# Side-chain changes in a minibinder against an actinomycete acetyltransferase

The target was an acetyltransferase from Actinomycetes.

Target sequence: MAIEVVVGDSASRLKSLRLSALKDAPYAFGAKYEDELLIEDTQWQERLKNTYWCFVVADGVDIGLLAVDKADKDRNSDCWLSSWWINEDFRGKEIPQLMLEWVVKLSKENQWQIIGLGVWPENLRARSAYKKLGFVEADKPLPSRSKPGQMYLGMYRQVK

Starting binder sequence: MKRLKVKRIRPLEARFLPGDKVELKARVFYKDEDDDSDREITRDRTFIMEVSDVSFDDPDGREATLRVEVDGEPRAVLAKIKDGDLYVV

This is the structural model for those sequences.
């Protein structure tokens, strides 16, 4: 089985992958499948252009998605990962490491030093997986907009 | 009386307002149902919604989906959050 991590440069593939992620893991995201179905194709084009995306391809089939943005001032990092999803049939492989390698390459091209992401404290599986990839949990939690009144954990990794 | 059907919307501007509200300014595209051409009529409209009608993505809420009704038709618009402010894409 050939696994590739490629630049996400197709709005239609982005839409398909994003909607699949929301359907596959509805509790992992604050966004809802039903709402994103209503988003117009011109906005999917803009979504593609305004964020760095990668797609994971297994034997010609799109099975994974990751977004990278330049981090906001208050995130203690240079870039921020989101929309990190892998089709459940492909989990438990080394795919997360391949996706991180893509992020590291992108970070070097942008002279970024610190990669950040957010995770729910109760998502022990994701926290463990990110730790194995070299992310370290921050001491101070951050307020969530996805679930008002709740806090989430920032996790950070040096690009090297 | 003209019968205009909402065909699509294009976000122009979004922002947080006091009182847990969000403002969306959008260009609404209509088709006159009595006109056989592909011509669209546009109008710029302002929508006010509750923050509870906004879905934020991921724990940090970097993206927001704004749900609105336009003449009884459900629509959704994507916005990004940067430094605590909303921006349309």
């Amino acid at each position: 089985m050939a696994i590739e991590v490629v630049v996400g440069d197709s709005a239609s593939r982005l839409k398909s992958l994003r909607l699949s992620a929301l359907k596959d893991a509805p509790y992992a995201f604050g966004a809802k499948y039903e709402d994103e179905l209503l988003i117009e194709d011109t906005q999917w084009q803009e979504r593609l252009k305004n964020t760095y995306w990668c797609f994971v391809v297994a034997d010609g089939v799109d099975i994974g998605l990751l977004a990278v943005d330049k981090a906001d001032k208050d995130r203690n990092s240079d870039c921020w990962l989101s929309s990190w999803w892998i089709n459940e049939d492909f989990r438990g492989k080394e795919i997360p490491q391949l996706m991180l390698e893509w992020v590291v390459k992108l970070s070097k091209e942008n002279q970024w030093q610190i990669i950040g992401l957010g995770v729910w404290p109760e998502n022990l599986r994701a926290r463990s997986a990110y730790k194995k990839l070299g992310f370290v949990e921050a001491d101070k939690p951050l307020p969530s907009r996805s679930k008002p009144g709740q806090m989430y954990l920032g996790m950070y990794r040096q690009v090297k | 009386m003209k019968r205009l059907k909402v065909k699509r919307i294009r976000p122009l501007e979004a922002r947080f307002l006091p009182g847990d509200k969000v403002e969306l300014k959008a260009r609404v595209f209509y088709k006159d149902e009595d006109d056989d051409s592909d011509r669209e009529i546009t109008r710029d409209r302002t929508f006010i919604m509750e923050v509870s009608d906004v879905s934020f993505d991921d724990p940090d809420g970097r993206e927001a989906t704004l749900r609105v009704e336009v003449d009884g038709e459900p629509r959704a618009v994507l916005a990004k959050i940067k430094d605590g402010d909303l921006y349309v894409v």

All structures and binding effects described here came from prediction, and none was measured.

## 1. Asp60Ser+Thr65Val+Pro74Val

Asp60Ser+Thr65Val+Pro74Val was computed to be neutral relative to the starting design and was not kept. In a binder loop, Asp60 had formed a salt bridge with target Arg75 and a hydrogen bond with Tyr152; serine instead hydrogen-bonded to target Trp80. On strand 5, Val65 extended threonine's contact with target Asp35 to Glu36 and Ile39, while position 74 stayed peripheral. Losses and gains may have cancelled, or each may have mattered little.

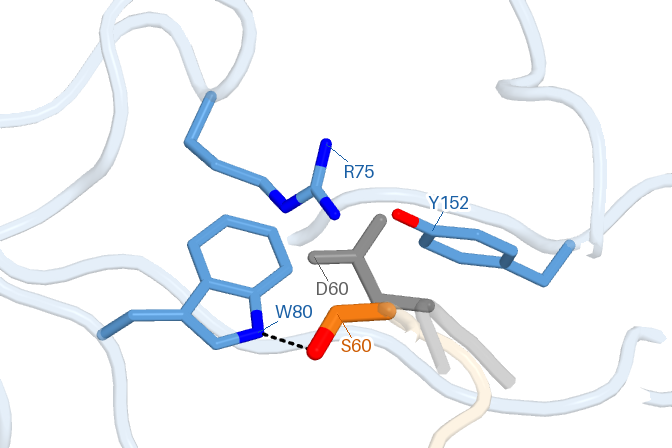
Asp60Ser, with the old side chain in gray, the new one in orange, and target Arg75, Trp80 and Tyr152 in blue. The close-ups each come from a single predicted structure, whose polar contacts are dashed; the text goes by what most predictions agree on, which may be fewer bonds.

## 2. Arg67Leu

Arg67Leu was expected neither to help nor to hurt, so arginine stayed. On strand 5, leucine still lay against target Asp35 but could not form arginine's salt bridge to it. The change also removed a positive charge near target Lys32, which may have offset that loss.

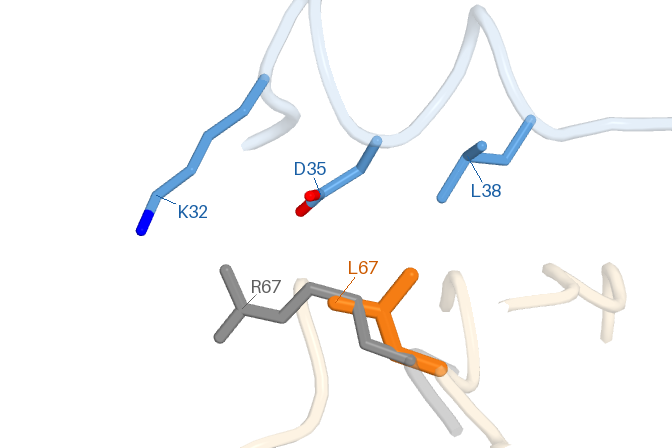
Arg67Leu beside target Lys32, Asp35 and Leu38.

## 3. Pro11Ala

Pro11Ala was computed to be unfavorable and was dropped. The proline ring on strand 1 had rested against target Gln43, whereas alanine made no lasting contact. The smaller side chain probably failed to reach the target helix, although proline's restraint of the binder backbone may also have mattered.

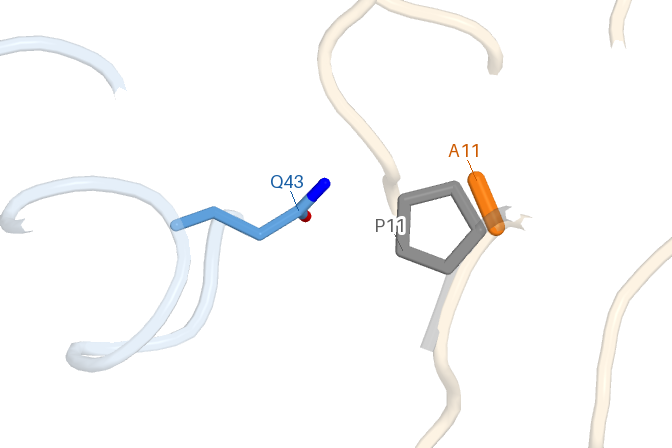
Pro11Ala beside target Gln43.

## 4. Arg8Leu+Glu63Thr+Ile81Ser

The mutant Arg8Leu+Glu63Thr+Ile81Ser was expected to hurt greatly and was set aside. Threonine at position 63, on strand 5, gave up glutamate's salt bridge with target Arg47. Binder Arg8 and Ile81 had only grazed the target, yet backbone hydrogen bonds also vanished, from binder Ile9 to target Glu40 and from binder Phe56 to target Ala31. The lost charge pair was a plausible cause, but the three changes could not be separated.

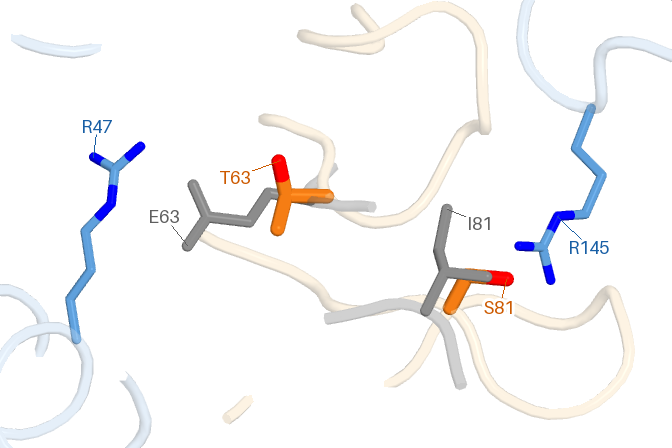
Ile81Ser and Glu63Thr with target Arg47 and Arg145.

## 5. Lys7Ala+Lys82Arg+Val89Leu

Lys7Ala+Lys82Arg+Val89Leu was computed to be favorable and became the best design so far. At the binder's C terminus, Val89 had touched target Glu46. The longer leucine lay against target Arg47 and Asn50, and its backbone hydrogen-bonded to Gln43. Ala7 made no steady contact and Arg82 remained marginal, while binder Asp60 gained a salt bridge with target Arg145. A closer fit of leucine along the helix may have contributed, though all three changes were carried forward together.

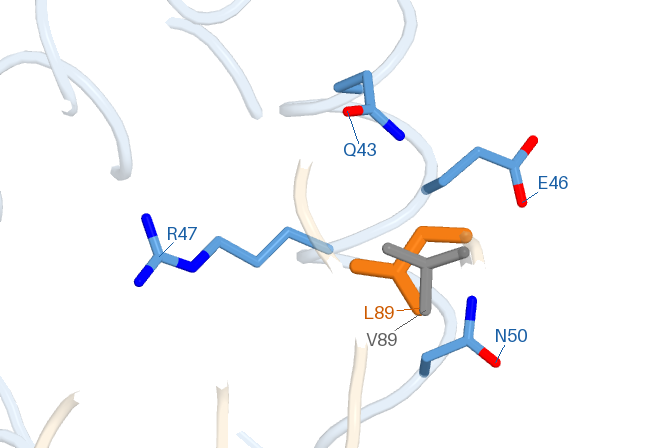
Val89Leu with target Gln43, Glu46, Arg47 and Asn50.

## 6. Lys80Arg

No appreciable effect was computed for Lys80Arg, and lysine was retained. On strand 6, arginine preserved the salt bridge with target Asp69 and the hydrogen bond to Thr51, and also reached the backbone of Asn50. Either long, positive side chain seemed to suit this site.

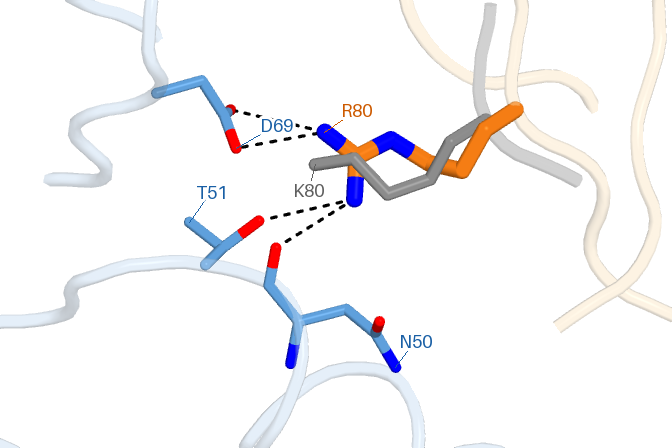
Lys80Arg with target Asn50, Thr51 and Asp69.

## 7. Ala76Lys

Ala76Lys was computed to be strongly unfavorable and was discarded. Alanine on strand 6 had sat against target Leu38. Lysine kept that contact and added a salt bridge with target Asp35, while binder Ser55 lost its hydrogen bond to the same aspartate. These contacts did not explain so large a penalty; crowding or partial burial of a long, charged side chain was a possibility.

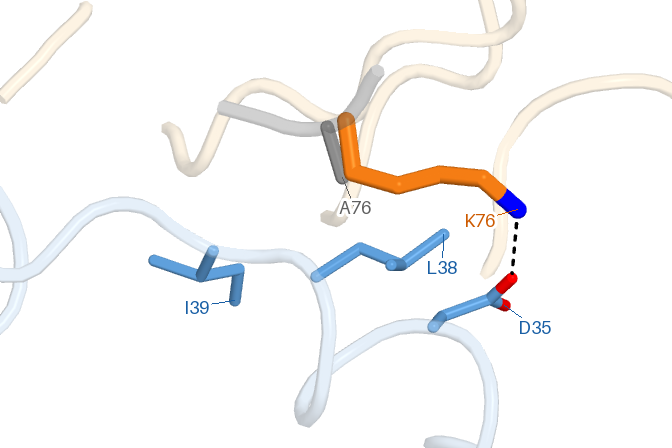
Ala76Lys beside target Asp35, Leu38 and Ile39.

## 8. Pro59Trp

Pro59Trp was expected to make little difference and was not adopted. Like proline, tryptophan in this binder loop lay against target Gly118, Val119, Trp120 and Tyr152, with backbone hydrogen bonds to Ser144 and Ser146. The larger ring thus found no new partners, and neighboring binder Asp60 lost its polar links to target Arg145 and Tyr152. The site appeared to accept bulk without rewarding it.

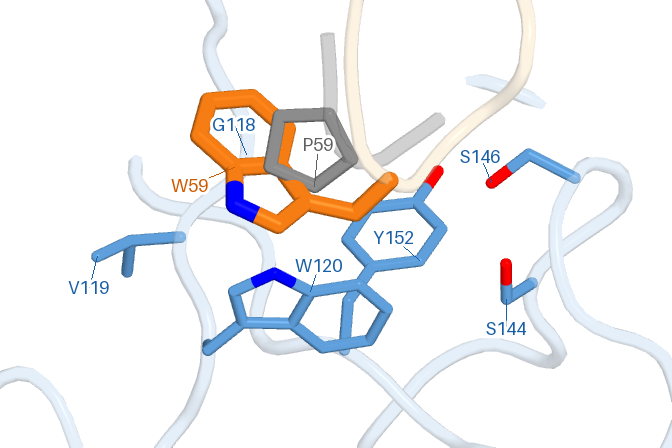
Pro59Trp with target Gly118, Val119, Trp120, Ser144, Ser146 and Tyr152.

## 9. Ser55Ile

Ser55Ile was expected to help, and this mutant became the best design so far. Serine on strand 4 had hydrogen-bonded to target Asp35, whereas isoleucine only brushed Gly30, Ala31 and Asp35. Elsewhere, binder Asp57 settled against target Phe29, and binder Asp83 against target Asp72. Isoleucine's own contacts hardly accounted for the gain. Beta-branched side chains favor strands, so it may have steadied the segment leading into the adjacent binder loop.

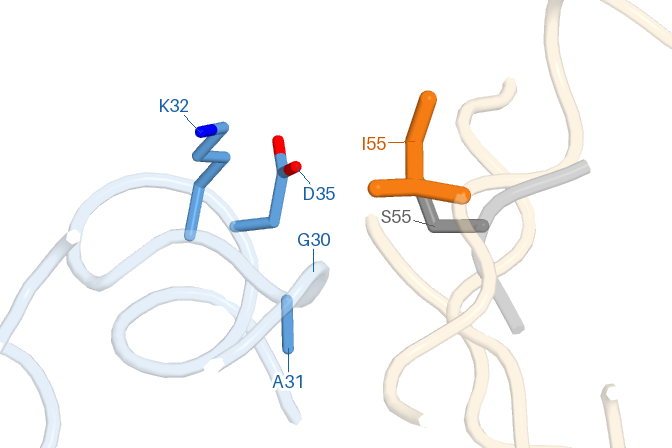
Ser55Ile with target Gly30, Ala31, Lys32 and Asp35.

## 10. Arg62Pro+Glu63Val+Leu89Tyr

Arg62Pro+Glu63Val+Leu89Tyr was computed to be unfavorable and was not kept. In the binder loop, Arg62 had paired with target Asp72, hydrogen-bonded to the Lys70 backbone and leaned on Trp80; proline made only glancing contacts. Val63 lost the salt bridge with target Arg47, while Tyr89 kept leucine's partners and added target Glu46. The lost charge pairs, or proline's constraint on the loop, may have been responsible.

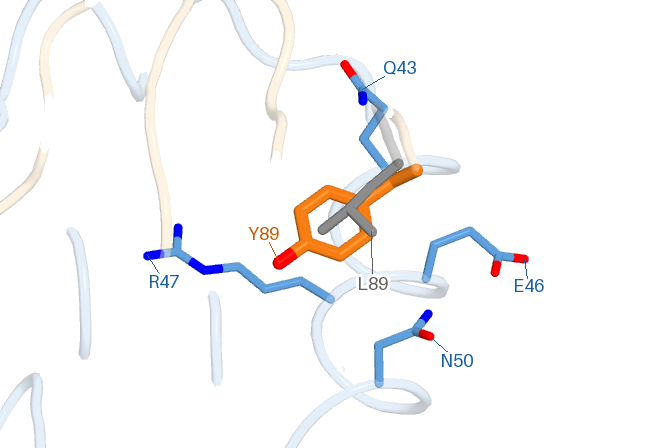
Leu89Tyr with target Gln43, Glu46, Arg47 and Asn50.

## 11. Glu63Asp+Arg82Ser+Leu89Val

Glu63Asp+Arg82Ser+Leu89Val was expected to hurt severely, leaving the best design so far in place. Asp63 kept glutamate's charge but, being one methylene shorter, no longer paired with target Arg47 and lay near the like-charged target Asp69. Val89 had no stable contact, and Ser82 only skimmed target Arg145. New contacts from binder Asp20 and Val51 to target Pro148 suggested that the binder had shifted, perhaps because the shorter side chains no longer held the helix.

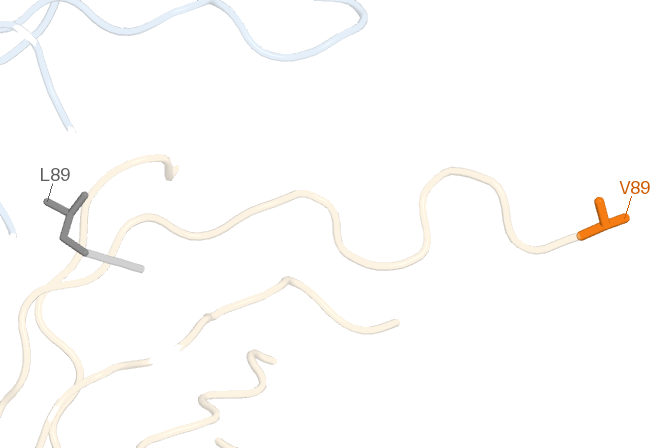
Leu89Val, with the old binder laid onto the new pose and no target residue close enough to be drawn.

## 12. Asp60Gly

Asp60Gly was computed to be neutral, and aspartate stayed. Removing this loop side chain eliminated salt bridges with target Arg75 and Arg145 and a hydrogen bond to Tyr152, but also took a negative charge away from target Asp72. The glycine backbone hydrogen-bonded to both arginines. Together with the earlier serine mutant, this suggested that the well-connected carboxylate offered little net benefit.

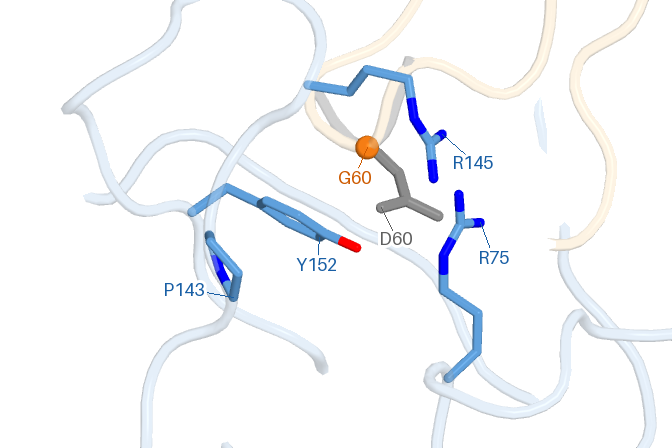
Asp60Gly with target Arg75, Pro143, Arg145 and Tyr152.

## 13. Asp57Ser+Leu78Ile+Leu89Met

An unfavorable effect was computed for Asp57Ser+Leu78Ile+Leu89Met, which was dropped. Binder loop residue Asp57 had formed a salt bridge with target Arg18 and engaged Phe29, Gly30 and Ala31; serine offered only a backbone hydrogen bond to target Ser146. On strand 6, Ile78 still touched target Ile39 and Arg47 but lost its backbone bond to Gln43. Met89 exchanged target Asn50 for Glu46. The disruption was broadest at position 57, although its share of the penalty was not isolated.

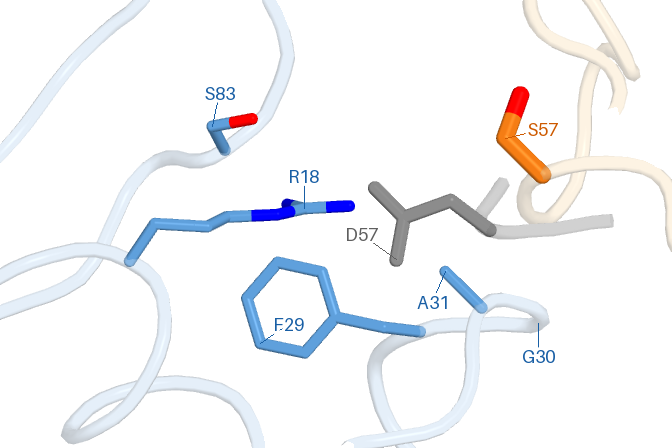
Asp57Ser with target Arg18, Phe29, Gly30, Ala31 and Ser83.

## 14. Gly61Glu+Glu63Thr+Arg67His

Gly61Glu+Glu63Thr+Arg67His was computed to be highly unfavorable and was not carried forward. Where the loop glycine had scarcely met the target, Glu61 paired with target Arg75 and hydrogen-bonded to Tyr152. However, Thr63 lost the salt bridge with target Arg47, and His67 replaced the salt bridge to target Asp35 with a hydrogen bond. Binder Pro59 also lost its backbone bond to target Ser144, so a distorted loop may have added to the cost.

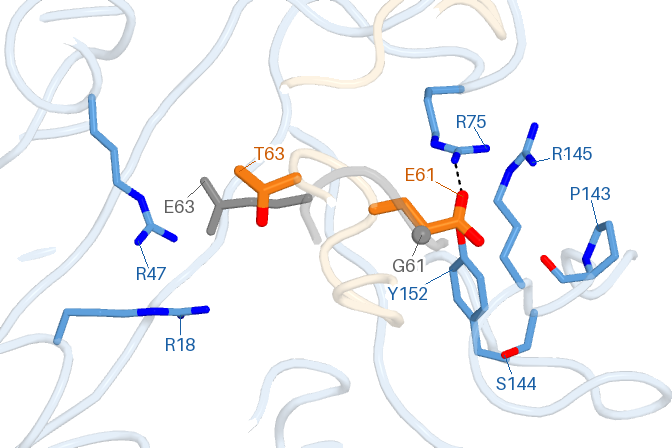
Gly61Glu and Glu63Thr with target Arg18, Arg47, Arg75, Pro143, Ser144, Arg145 and Tyr152.

## 15. Arg67Trp

Arg67Trp was expected to hurt greatly and was rejected. Arginine had lain against target Asp35 and paired with its charge, whereas tryptophan only grazed Asp35 and Leu38. Binder Asp57 also lost its contact with target Phe29 and its hydrogen bond to Ala31. Because leucine had been tolerated here in the starting design, a poor fit of the rigid indole was a likelier explanation than loss of charge alone.

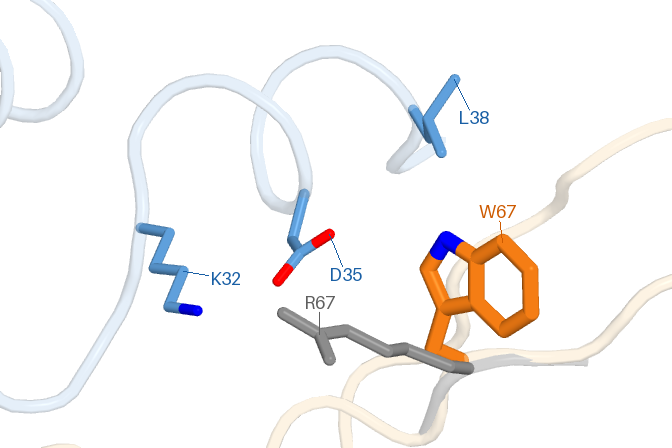
Arg67Trp beside target Lys32, Asp35 and Leu38.

## 16. Phe56Lys+Ala76Asn+Asp83Asn

Phe56Lys+Ala76Asn+Asp83Asn was computed to be unfavorable and was not kept. On strand 4, Lys56 retained contact with target Ser146 and added a hydrogen bond to the Arg145 backbone. Asn76 stayed against target Leu38 and gained bonds to Asp35 and Gln43. Loop residue Asn83 still held target Lys73, without placing a like charge near Asp72. Against these apparent gains, binder Asp57 parted from target Phe29 and binder Ile81 from target Arg145. The contacts gave no clear cause.

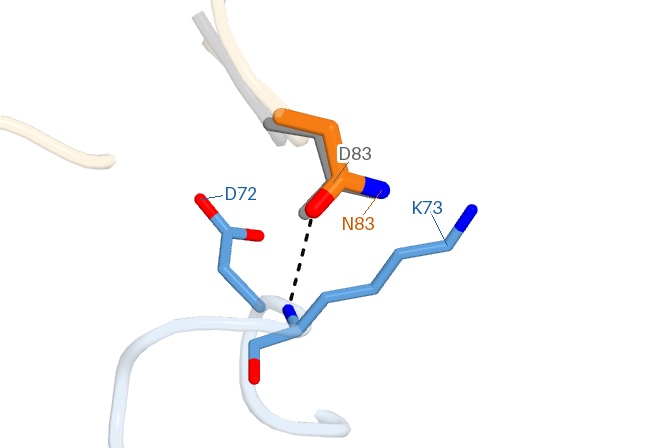
Asp83Asn with target Asp72 and Lys73.

## The resulting design

The best design overall was mutant 9, carrying Lys7Ala+Ser55Ile+Lys82Arg+Val89Leu. It was computed to be far more favorable than the start, and its interface was predicted with confidence.

Final binder sequence: MKRLKVARIRPLEARFLPGDKVELKARVFYKDEDDDSDREITRDRTFIMEVSDVIFDDPDGREATLRVEVDGEPRAVLAKIRDGDLYVL

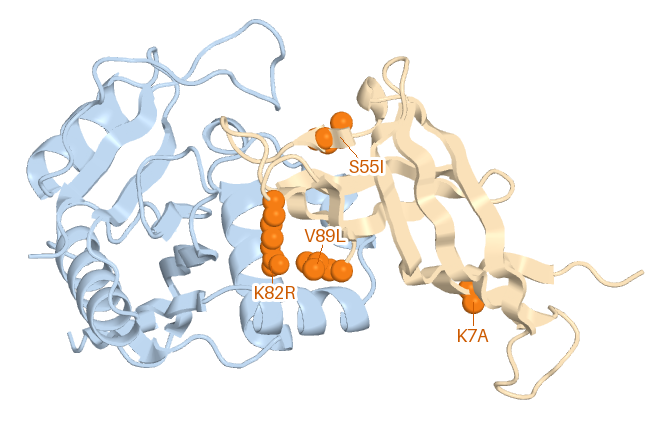
The whole final complex, with the target in pale blue, the binder in pale orange and side chains that differ from the start as orange spheres.

## What the predictions favored

The modelled interface rested on the binder loop from Asp57 to Arg62 and on strands 5 and 6, which faced the target's helical stretch from Asp35 to Asn50. Among charged residues, the predictions favored Glu63 opposite target Arg47, Asp57 opposite target Arg18, and Arg62 near target Asp72 and Trp80. Every mutant replacing one of these fared worse, even with aspartate at 63, although each also carried other changes. Lysine or arginine at binder position 80 served equally against target Asp69.

Among nonpolar binder residues, single changes supported isoleucine at 55, proline at 11 against target Gln43, and a small alanine at 76 against target Leu38. Leucines at 78 and 89, both against target Arg47, were supported only by combined changes. Binder positions 59 and 60 were permissive, and 67 accepted arginine or leucine.

The predictions argued against lysine at 76, tryptophan at 67, and shortening or neutralizing Glu63. Added salt bridges and hydrogen bonds often brought no predicted gain, so the favored binder was one that preserved its main charge pairs and matched side-chain size to each site.